# Design review: a nanobody against bacterial 3-hydroxydecanoyl-[acyl-carrier-protein] dehydratase

The surface that the nanobody covered on this dehydratase was made largely of loops, bordered by helical and strand residues. Prolines and aromatic rings lay among aspartates, a glutamate and arginines. All structures and binding outcomes described here were computed, not measured.

Target sequence: MTQKNAYAYEELLQCARGELFGPGNAQLPLPPMLMFDRITRISSEGGAHGKGLVIAELDIRPELWFFDCHFQGDPVMPGCLGLDALWQLLGFFLGWMGGPGRGRALGVGDVKFSGQITPDCRRIRYRVDMKRLIMRRLYMGIADGAVEVDGREIYTAAGLRVGLFTSTENF

Starting nanobody (VHH) sequence: QLQLVESGGGLVQAGGSLRLSCTASGSTYWMGWFRQGPGKEREFVASITWSSGSIYYVDSVKGRFTISRDNAKNTLYLQMNSLKSEDTAVYYCAAVLNPYSREPYHWGKGTRVTVSS

Folding the sequences together gives this model.
């Protein structure tokens, strides 16, 4: 596996199929649960805590599945899907760092939703800043996340937590 | 190959009305109208998700434009009332067959609407 600093859509699908980090390791969900089109930056250095970051984007299109059902006559992206995107990115980061095992969201601290995403928006940008990484026998990350639509920050999530597990039978 | 054929564009005075039509050669998941004004980027206007009937309008046309459909004819309509000079644009019909594949929009050739003062 060659570590890159950006990933296009087809590479995200490779990850979703278990082809990027290998069998039994971290995977992104397949569409329609995959919540971004690309990773524009991923680095083990920098970020708000000096422990690395990942930045991803979703291009908004009016036909996206959640606009049809959430809610009829009042289409907005569910905030929980933005939160899940941040967990997806943290899981990706742990696998990208070489952590073995399958990803599981373990929690989040404070989450604030202060804006909405509608079909006429153009683009979502996700940012996850790594805060604490444990990468020996236990594989876990704690990070802070933000969601921005068309340049406006609308969600924040402090204390995102994801672990990688080589056995999930007792999870 | 899905074909989209628009009609109904023309020259109209401000305050007037036009009705655009778009006929699809087959079934679609979602159809919508976009427009491109002089020197501007193409922008979304209104849409219908075909199976659910869900409708959406951008704020600039709410109350003035009405989107509708005829399922039997695979035809999408845009009734444009109270037209303003800023509505002058080429109007494009667009369709998506599968929302999960990130497919490019299927586009019609466009129909010109000119709103004169």
């Amino acid at each position: 596996m060659t570590q890159k600093n950006a990933y296009a859509y087809e590479e995200l699908l490779q990850c979703a199929r278990g082809e990027l980090f290998g069998p039994g390791n971290a995977q992104l969900p397949l569409p329609p649960m995959l919540m971004f089109d690309r990773i524009t930056r991923i680095s083990s250095e920098g970020g708000a805590h000096g422990k690395g970051l990942v930045i991803a984007e979703l291009d908004i299109r009016p036909e996206l599945w959640f606009f049809d059902c959430h809610f009829q006559g009042d289409p907005v992206m569910p905030g929980c899907l933005g939160l899940d995107a941040l967990w997806q990115l943290l899981g990706f980061f742990l696998g990208w760092m070489g952590g073995p095992g399958r990803g599981r969201a373990l929690g989040v601290g404070d989450v604030k939703f202060s804006g909405q995403i509608t079909p006429d928006c153009r683009r979502i940008r996700y940012r996850v800043d790594m805060k604490r990484l444990i990468m020996r026998r236990l594989y876990m990350g704690i990070a802070d996340g933000a969601v921005e639509v068309d340049g406006r920050e609308i969600y924040t999530a402090a204390g995102l937590r994801v672990g990688l597990f080589t056995s999930t039978e007792n999870f | 190959q899905l074909q989209l054929v628009e009609s109904g564009g023309g020259l109209v005075q401000a305050g007037g009305s036009l009705r655009l039509s778009c006929t699809a050669s087959g079934s679609t998941y979602w159809m919508g109208w976009f427009r491109q004004g002089p020197g501007k980027e193409r922008e979304f206007v209104a849409s219908i998700t075909w199976s659910s009937g869900s409708i959406y309008y951008v704020d600039s046309v709410k109350g003035r434009f009405t989107i509708s459909r005829d399922n039997a004819k695979n035809t999408l309509y845009l009734q444009m009332n109270s037209l303003k000079s800023e509505d002058t644009a080429v109007y494009y019909c667009a369709a998506v067959l599968n929302p999960y594949s990130r497919e490019p929009y299927h586009w019609g050739k466009g129909t010109r609407v000119t709103v004169s003062s």

Residues were numbered sequentially along each chain, not by an antibody scheme. Each step made one or two swaps in the incumbent, the best design up to that point.

## 1. V96Y and R102K

The binder's Val96 rested against target Glu63, while its Arg102 touched target Tyr9 and formed a salt bridge with Asp37. On the matter of V96Y with R102K, predicted binding suffered, and the starting design stayed. The variant could not be placed reliably on the target, so contacts offered no explanation, and neither swap could be blamed alone.

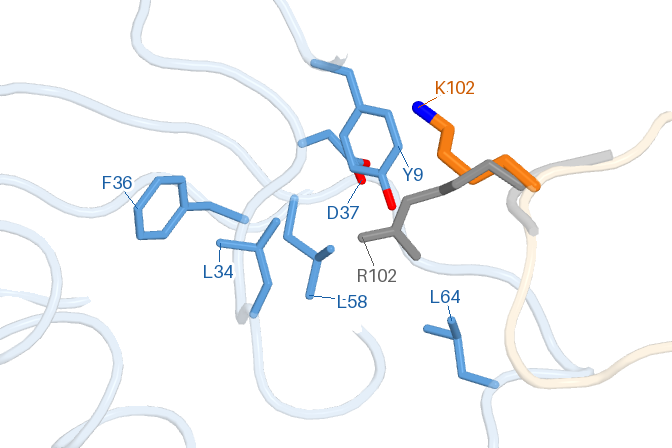
R102K near target Tyr9, Asp37 and Leu64, with the old side chain gray, the new one orange and target residues blue. Only one of the repeated predictions is pictured each time, with dashes for its possible hydrogen bonds; the text counts only contacts that most of the models share.

## 2. T49F

The binder's small Thr49 touched only target Asp68. In silico, the T49F variant's affinity improved greatly, and it became the incumbent. Phe49 lay against target Glu63, Phe67 and Asp68, although binder Tyr100 lost contact with target Trp65. The ring probably filled space that threonine had left open, burying more surface beside an aromatic partner.

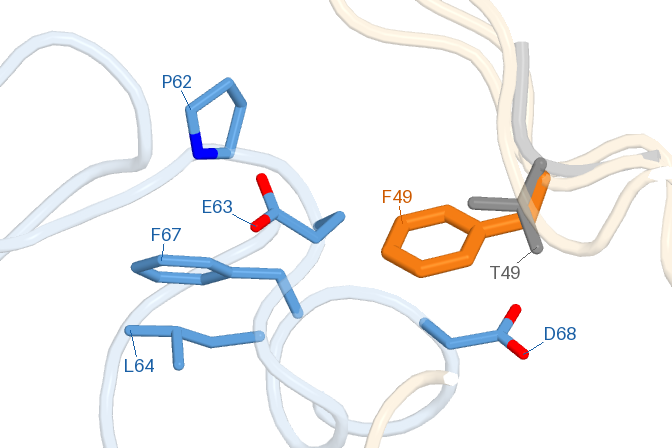
T49F beside target Glu63, Phe67 and Asp68.

## 3. F49N

This swap put a small amide in place of the binder ring that spanned target Glu63, Phe67 and Asp68. The prediction for F49N was a much looser binder, so Phe49 stayed. Asn49 reached only Asp68. Binder Ser54 also lost its hydrogen bond to that residue's backbone, though Arg102 gained one to the backbone of target Leu34. Like threonine, asparagine seemed too small and polar for the space.

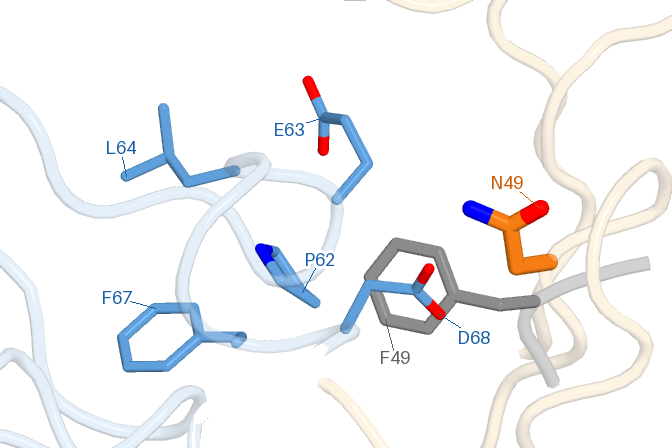
F49N beside target Glu63, Phe67 and Asp68.

## 4. Y105W

The binder's Tyr105 leaned on target Arg61 and Glu63 and hydrogen-bonded to the latter. When it became tryptophan, the consequence was far worse modelled binding, and the swap was dropped. Trp105 touched target Pro62 and Glu63 without the hydrogen bond, while binder Arg102 lost its Tyr9 contact and Asp37 salt bridge. The larger ring may have displaced this part of the binding loop.

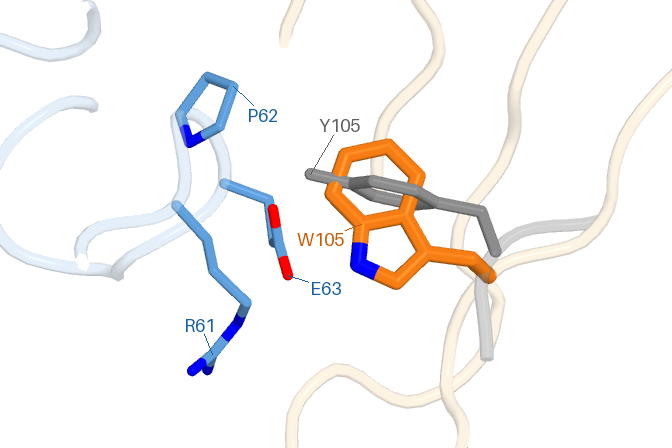
Y105W against target Arg61, Pro62 and Glu63.

## 5. F49Y and R102D

Binder Phe49 covered target Glu63, Phe67 and Asp68, and binder Arg102 engaged Tyr9 and Asp37. As for F49Y with R102D, predicted binding suffered badly, and the incumbent stood. No dependable bound arrangement emerged. Aspartate could have repelled target Asp37, and the added hydroxyl could have been costly to bury, but these effects were not separated.

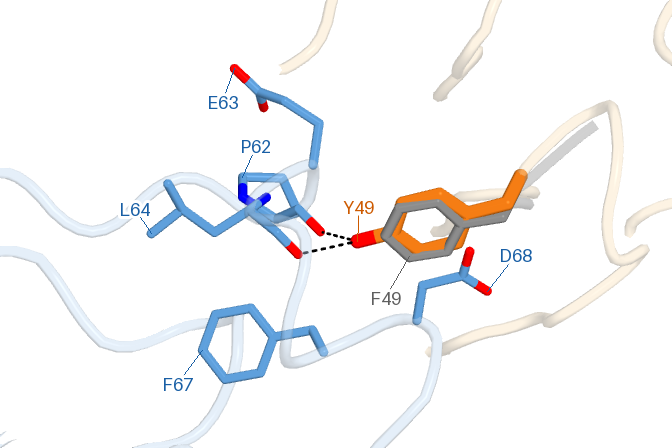
F49Y near target Glu63, Phe67 and Asp68.

## 6. S54D and Y56K

The binder's Ser54 hydrogen-bonded to the side chain and backbone of target Asp68. Its Tyr56 lay over target Pro75, Pro119 and Asp120, hydrogen-bonding to the last. The computed affinity of the S54D and Y56K variant fell far below the incumbent's, and both swaps were discarded.

Asp54 touched target Gln72 but brought its negative charge close to Asp68. Lys56 kept Pro119 and formed a salt bridge with Asp120, while losing Pro75. Repulsion, lost hydrogen bonds and reduced packing plausibly outweighed the new ion pair.

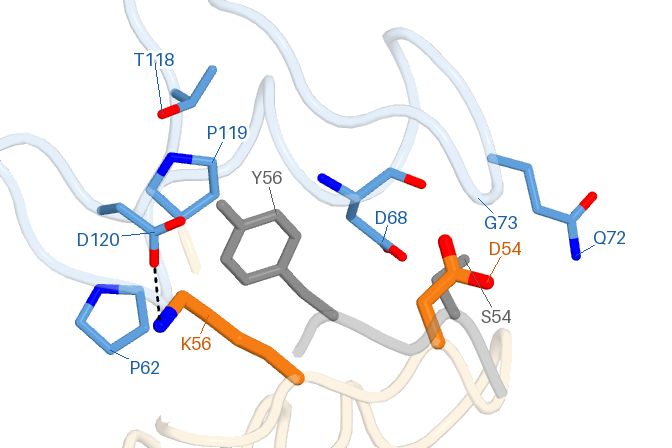
S54D and Y56K among target Asp68, Gln72, Pro119 and Asp120.

## 7. R102K

Here lysine alone replaced binder Arg102, the partner of target Tyr9 and Asp37. The prediction put R102K about level with the incumbent, which was retained. Lys102 preserved the Tyr9 contact and the salt bridge, suggesting that either long, positive side chain could serve. This cast suspicion on V96Y in step 1, although that variant had also lacked Phe49.

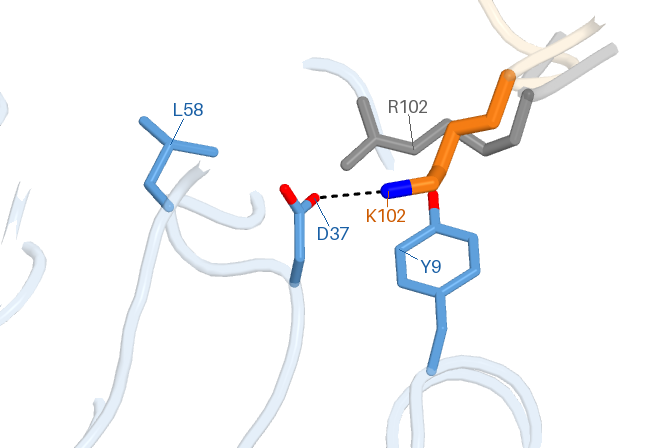
R102K beside target Tyr9, Asp37 and Leu58.

## 8. R102S

The binder's Arg102, which reached target Tyr9 and Asp37, was cut back to serine. The consequence of R102S was weaker predicted binding, so arginine remained. Ser102 made no lasting contact with the target. It presumably lacked the length and charge that arginine and lysine shared.

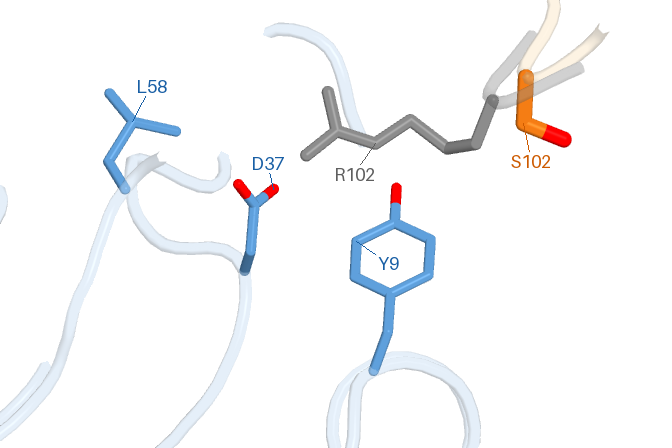
R102S with target Tyr9, Asp37 and Leu58.

## 9. Y56Q

Binder Tyr56 covered target Pro75 and Pro119 and hydrogen-bonded to Asp120. On the matter of Y56Q, modelled binding was essentially unaffected, and the incumbent stayed. Gln56 touched target Pro62 and Pro119 and hydrogen-bonded to the Pro62 backbone. Elsewhere, like charges drew close: binder Asp59 to target Asp120, and binder Arg102 to target Arg61. The new contacts apparently made up for the losses, implying some tolerance at this position.

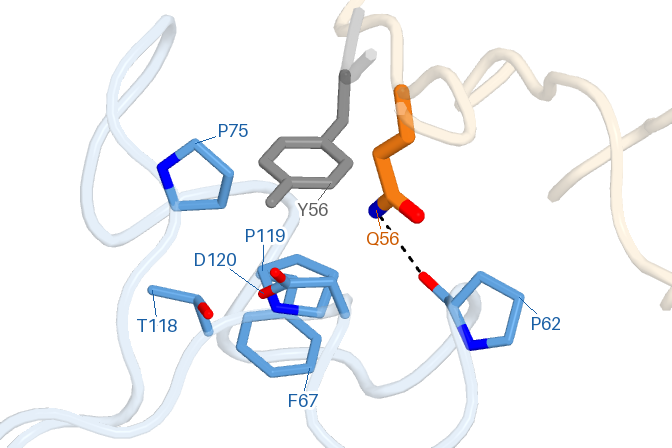
Y56Q among target Pro62, Pro75, Pro119 and Asp120.

## 10. Y105D

Aspartate replaced the binder tyrosine that lay against target Arg61 and hydrogen-bonded to Glu63. In silico, the Y105D variant's affinity declined steeply, and it was set aside. Asp105 held no stable target contact, although binder Arg102 gained a backbone hydrogen bond to Arg61. A short acid probably could neither supply the ring's packing nor donate a hydrogen bond to Glu63. Together with Y105W, this suggested that tyrosine's shape and hydroxyl suited the site.

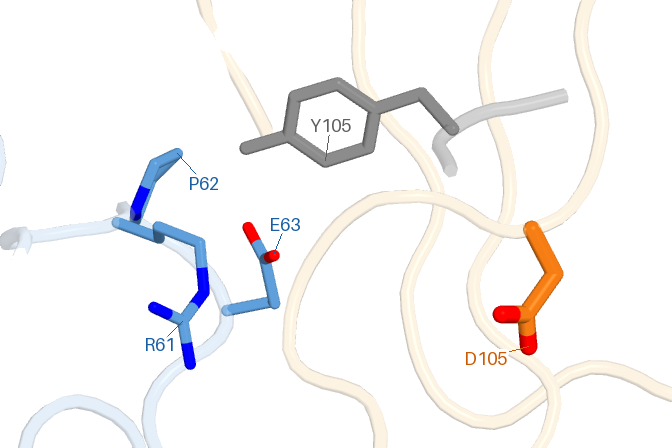
Y105D near target Arg61, Pro62 and Glu63.

## 11. W30R

The binder's Trp30 sat against target Pro62 and Glu63. W30R was predicted to bind far more loosely than the incumbent and was not kept. Its placement on the target was too uncertain to read contacts from. One possibility was that a broad ring against proline mattered more than any attraction arginine offered to Glu63.

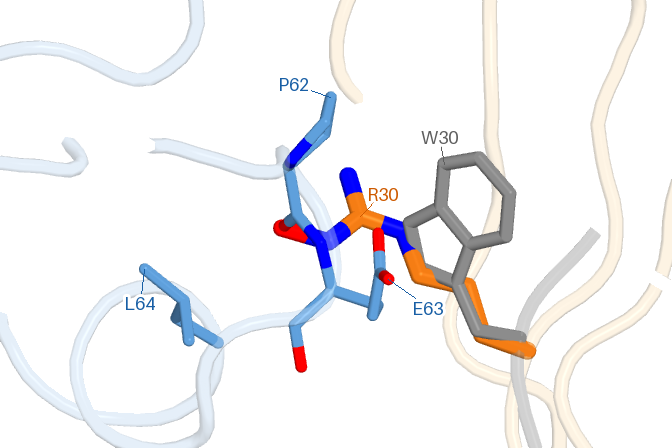
W30R beside target Pro62, Glu63 and Leu64.

## 12. S52G and Y100N

Binder Ser52 hydrogen-bonded to target Asp68, and binder Tyr100 rested on target Pro32. With S52G and Y100N together, the computed consequence was much worse binding, and neither was carried forward. Gly52 had no persistent contact, whereas Asn100 touched target Pro32 and Trp65. Losing the serine hydroxyl was a plausible cause, but added loop flexibility or the polar residue at 100 could also have contributed.

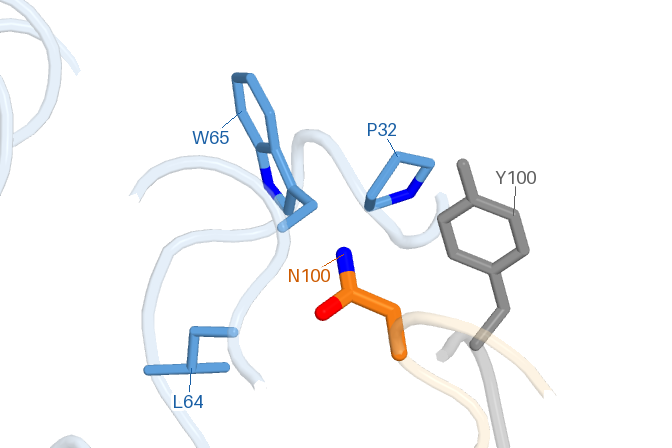
Y100N near target Pro32, Leu64 and Trp65.

## 13. Y29T and R102Q

The binder's Tyr29 only grazed target Glu63, Trp65 and Asp68, while its Arg102 held Tyr9 and Asp37. As for Y29T with R102Q, predicted binding suffered severely, leaving the incumbent in place.

Thr29 made no consistent contact, and Gln102 kept Tyr9 without the salt bridge. A new ion pair appeared between binder Glu41 and target Arg122. The lost charge probably hurt, but the drop exceeded that of R102S, so Tyr29 may also have helped shape its loop.

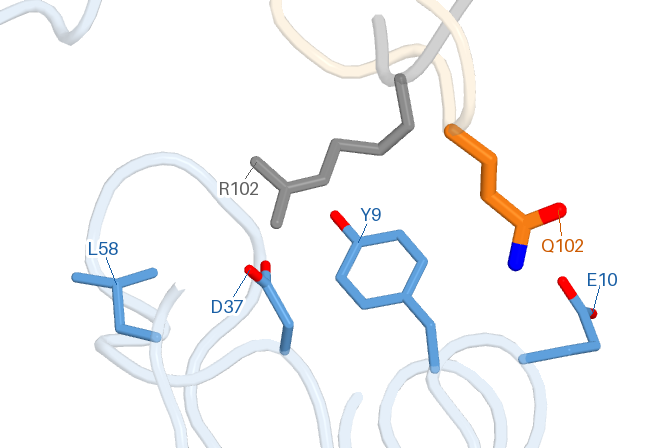
R102Q beside target Tyr9, Glu10 and Asp37.

## 14. Y56F and Y100L

Binder Tyr56 lay across target Pro75, Pro119 and Asp120, with a hydrogen bond to Asp120, and binder Tyr100 touched Pro32. The modelled affinity of the Y56F and Y100L variant improved over the incumbent's, and both swaps were adopted.

Phe56 kept the same neighbours without the hydrogen bond, and Leu100 still met Pro32, so contacts alone did not explain the gain. Nonpolar side chains may have been easier to bury against these prolines. Neither swap could be credited separately.

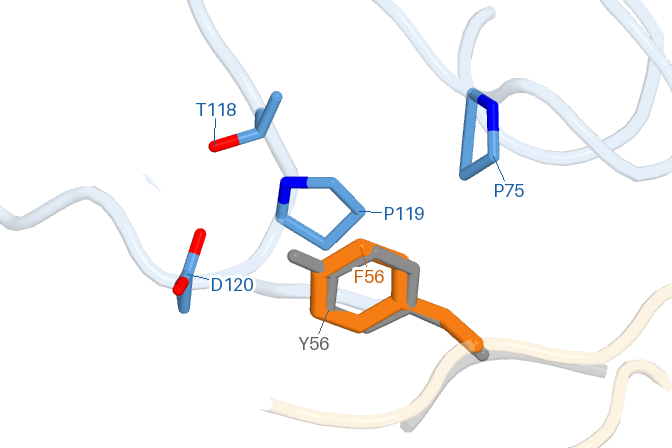
Y56F against target Pro75, Pro119 and Asp120.

## 15. F49H and V96E

The binder's Phe49 and Val96 both touched target Glu63, with Phe49 also reaching Phe67 and Asp68. The expected outcome for F49H with V96E was a far looser binder, and the incumbent held. The pair yielded no trustworthy bound structure. Glutamate may have repelled Glu63, and histidine offered a smaller, more polar ring, but their shares remained unknown.

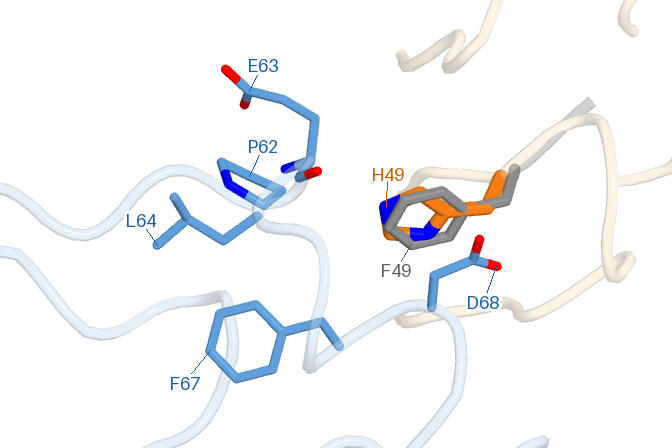
F49H near target Glu63, Phe67 and Asp68.

## The resulting design

The best design came from step 14 and carried T49F, Y56F and Y100L. Its predicted binding was far better than the starting design's, and its interface was modelled with confidence.

Final sequence: QLQLVESGGGLVQAGGSLRLSCTASGSTYWMGWFRQGPGKEREFVASIFWSSGSIFYVDSVKGRFTISRDNAKNTLYLQMNSLKSEDTAVYYCAAVLNPLSREPYHWGKGTRVTVSS

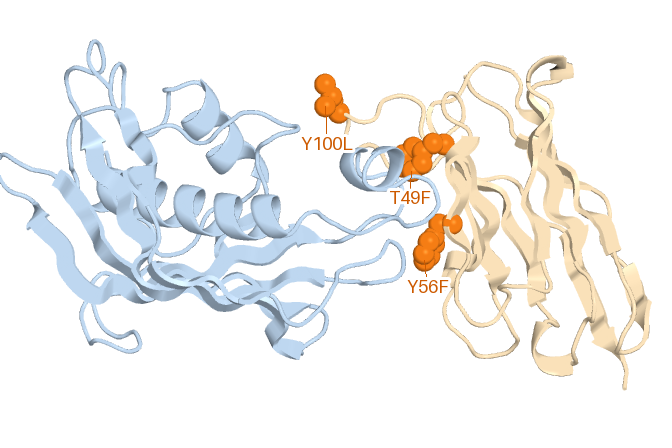
The final complex, with the target pale blue, the binder pale orange and the side chains changed by T49F, Y56F and Y100L as orange spheres.

## What this target wants from a binder

The predictions favored aromatic packing along the target stretch from Arg61 to Asp68. Phenylalanine at binder position 49 gave the only gain traced to a single swap, and small polar residues fared far worse there. Binder Trp30 was preferred to arginine, and Tyr105 to both tryptophan and aspartate. Binder Phe44 and Val96 added packing, though Phe44 was never varied and Val96 changed only in pairs.

They also favored small hydrogen-bond donors, binder Ser52 and Ser54, facing target Asp68, again on evidence from paired swaps. Binder position 102 did best with arginine or lysine beside target Tyr9 and Asp37. In the final model, however, Arg102 touched both without a clear salt bridge and sat near the like-charged target Arg38. Nonpolar Phe56 and Leu100 together suited the target's prolines, although position 56 also tolerated glutamine.

The predictions argued against shrinking the central rings, removing the positive charge at binder position 102, or placing acids opposite target Asp37, Glu63 or Asp68. Every variant that introduced an acidic residue was predicted to bind far worse, though most carried a second swap.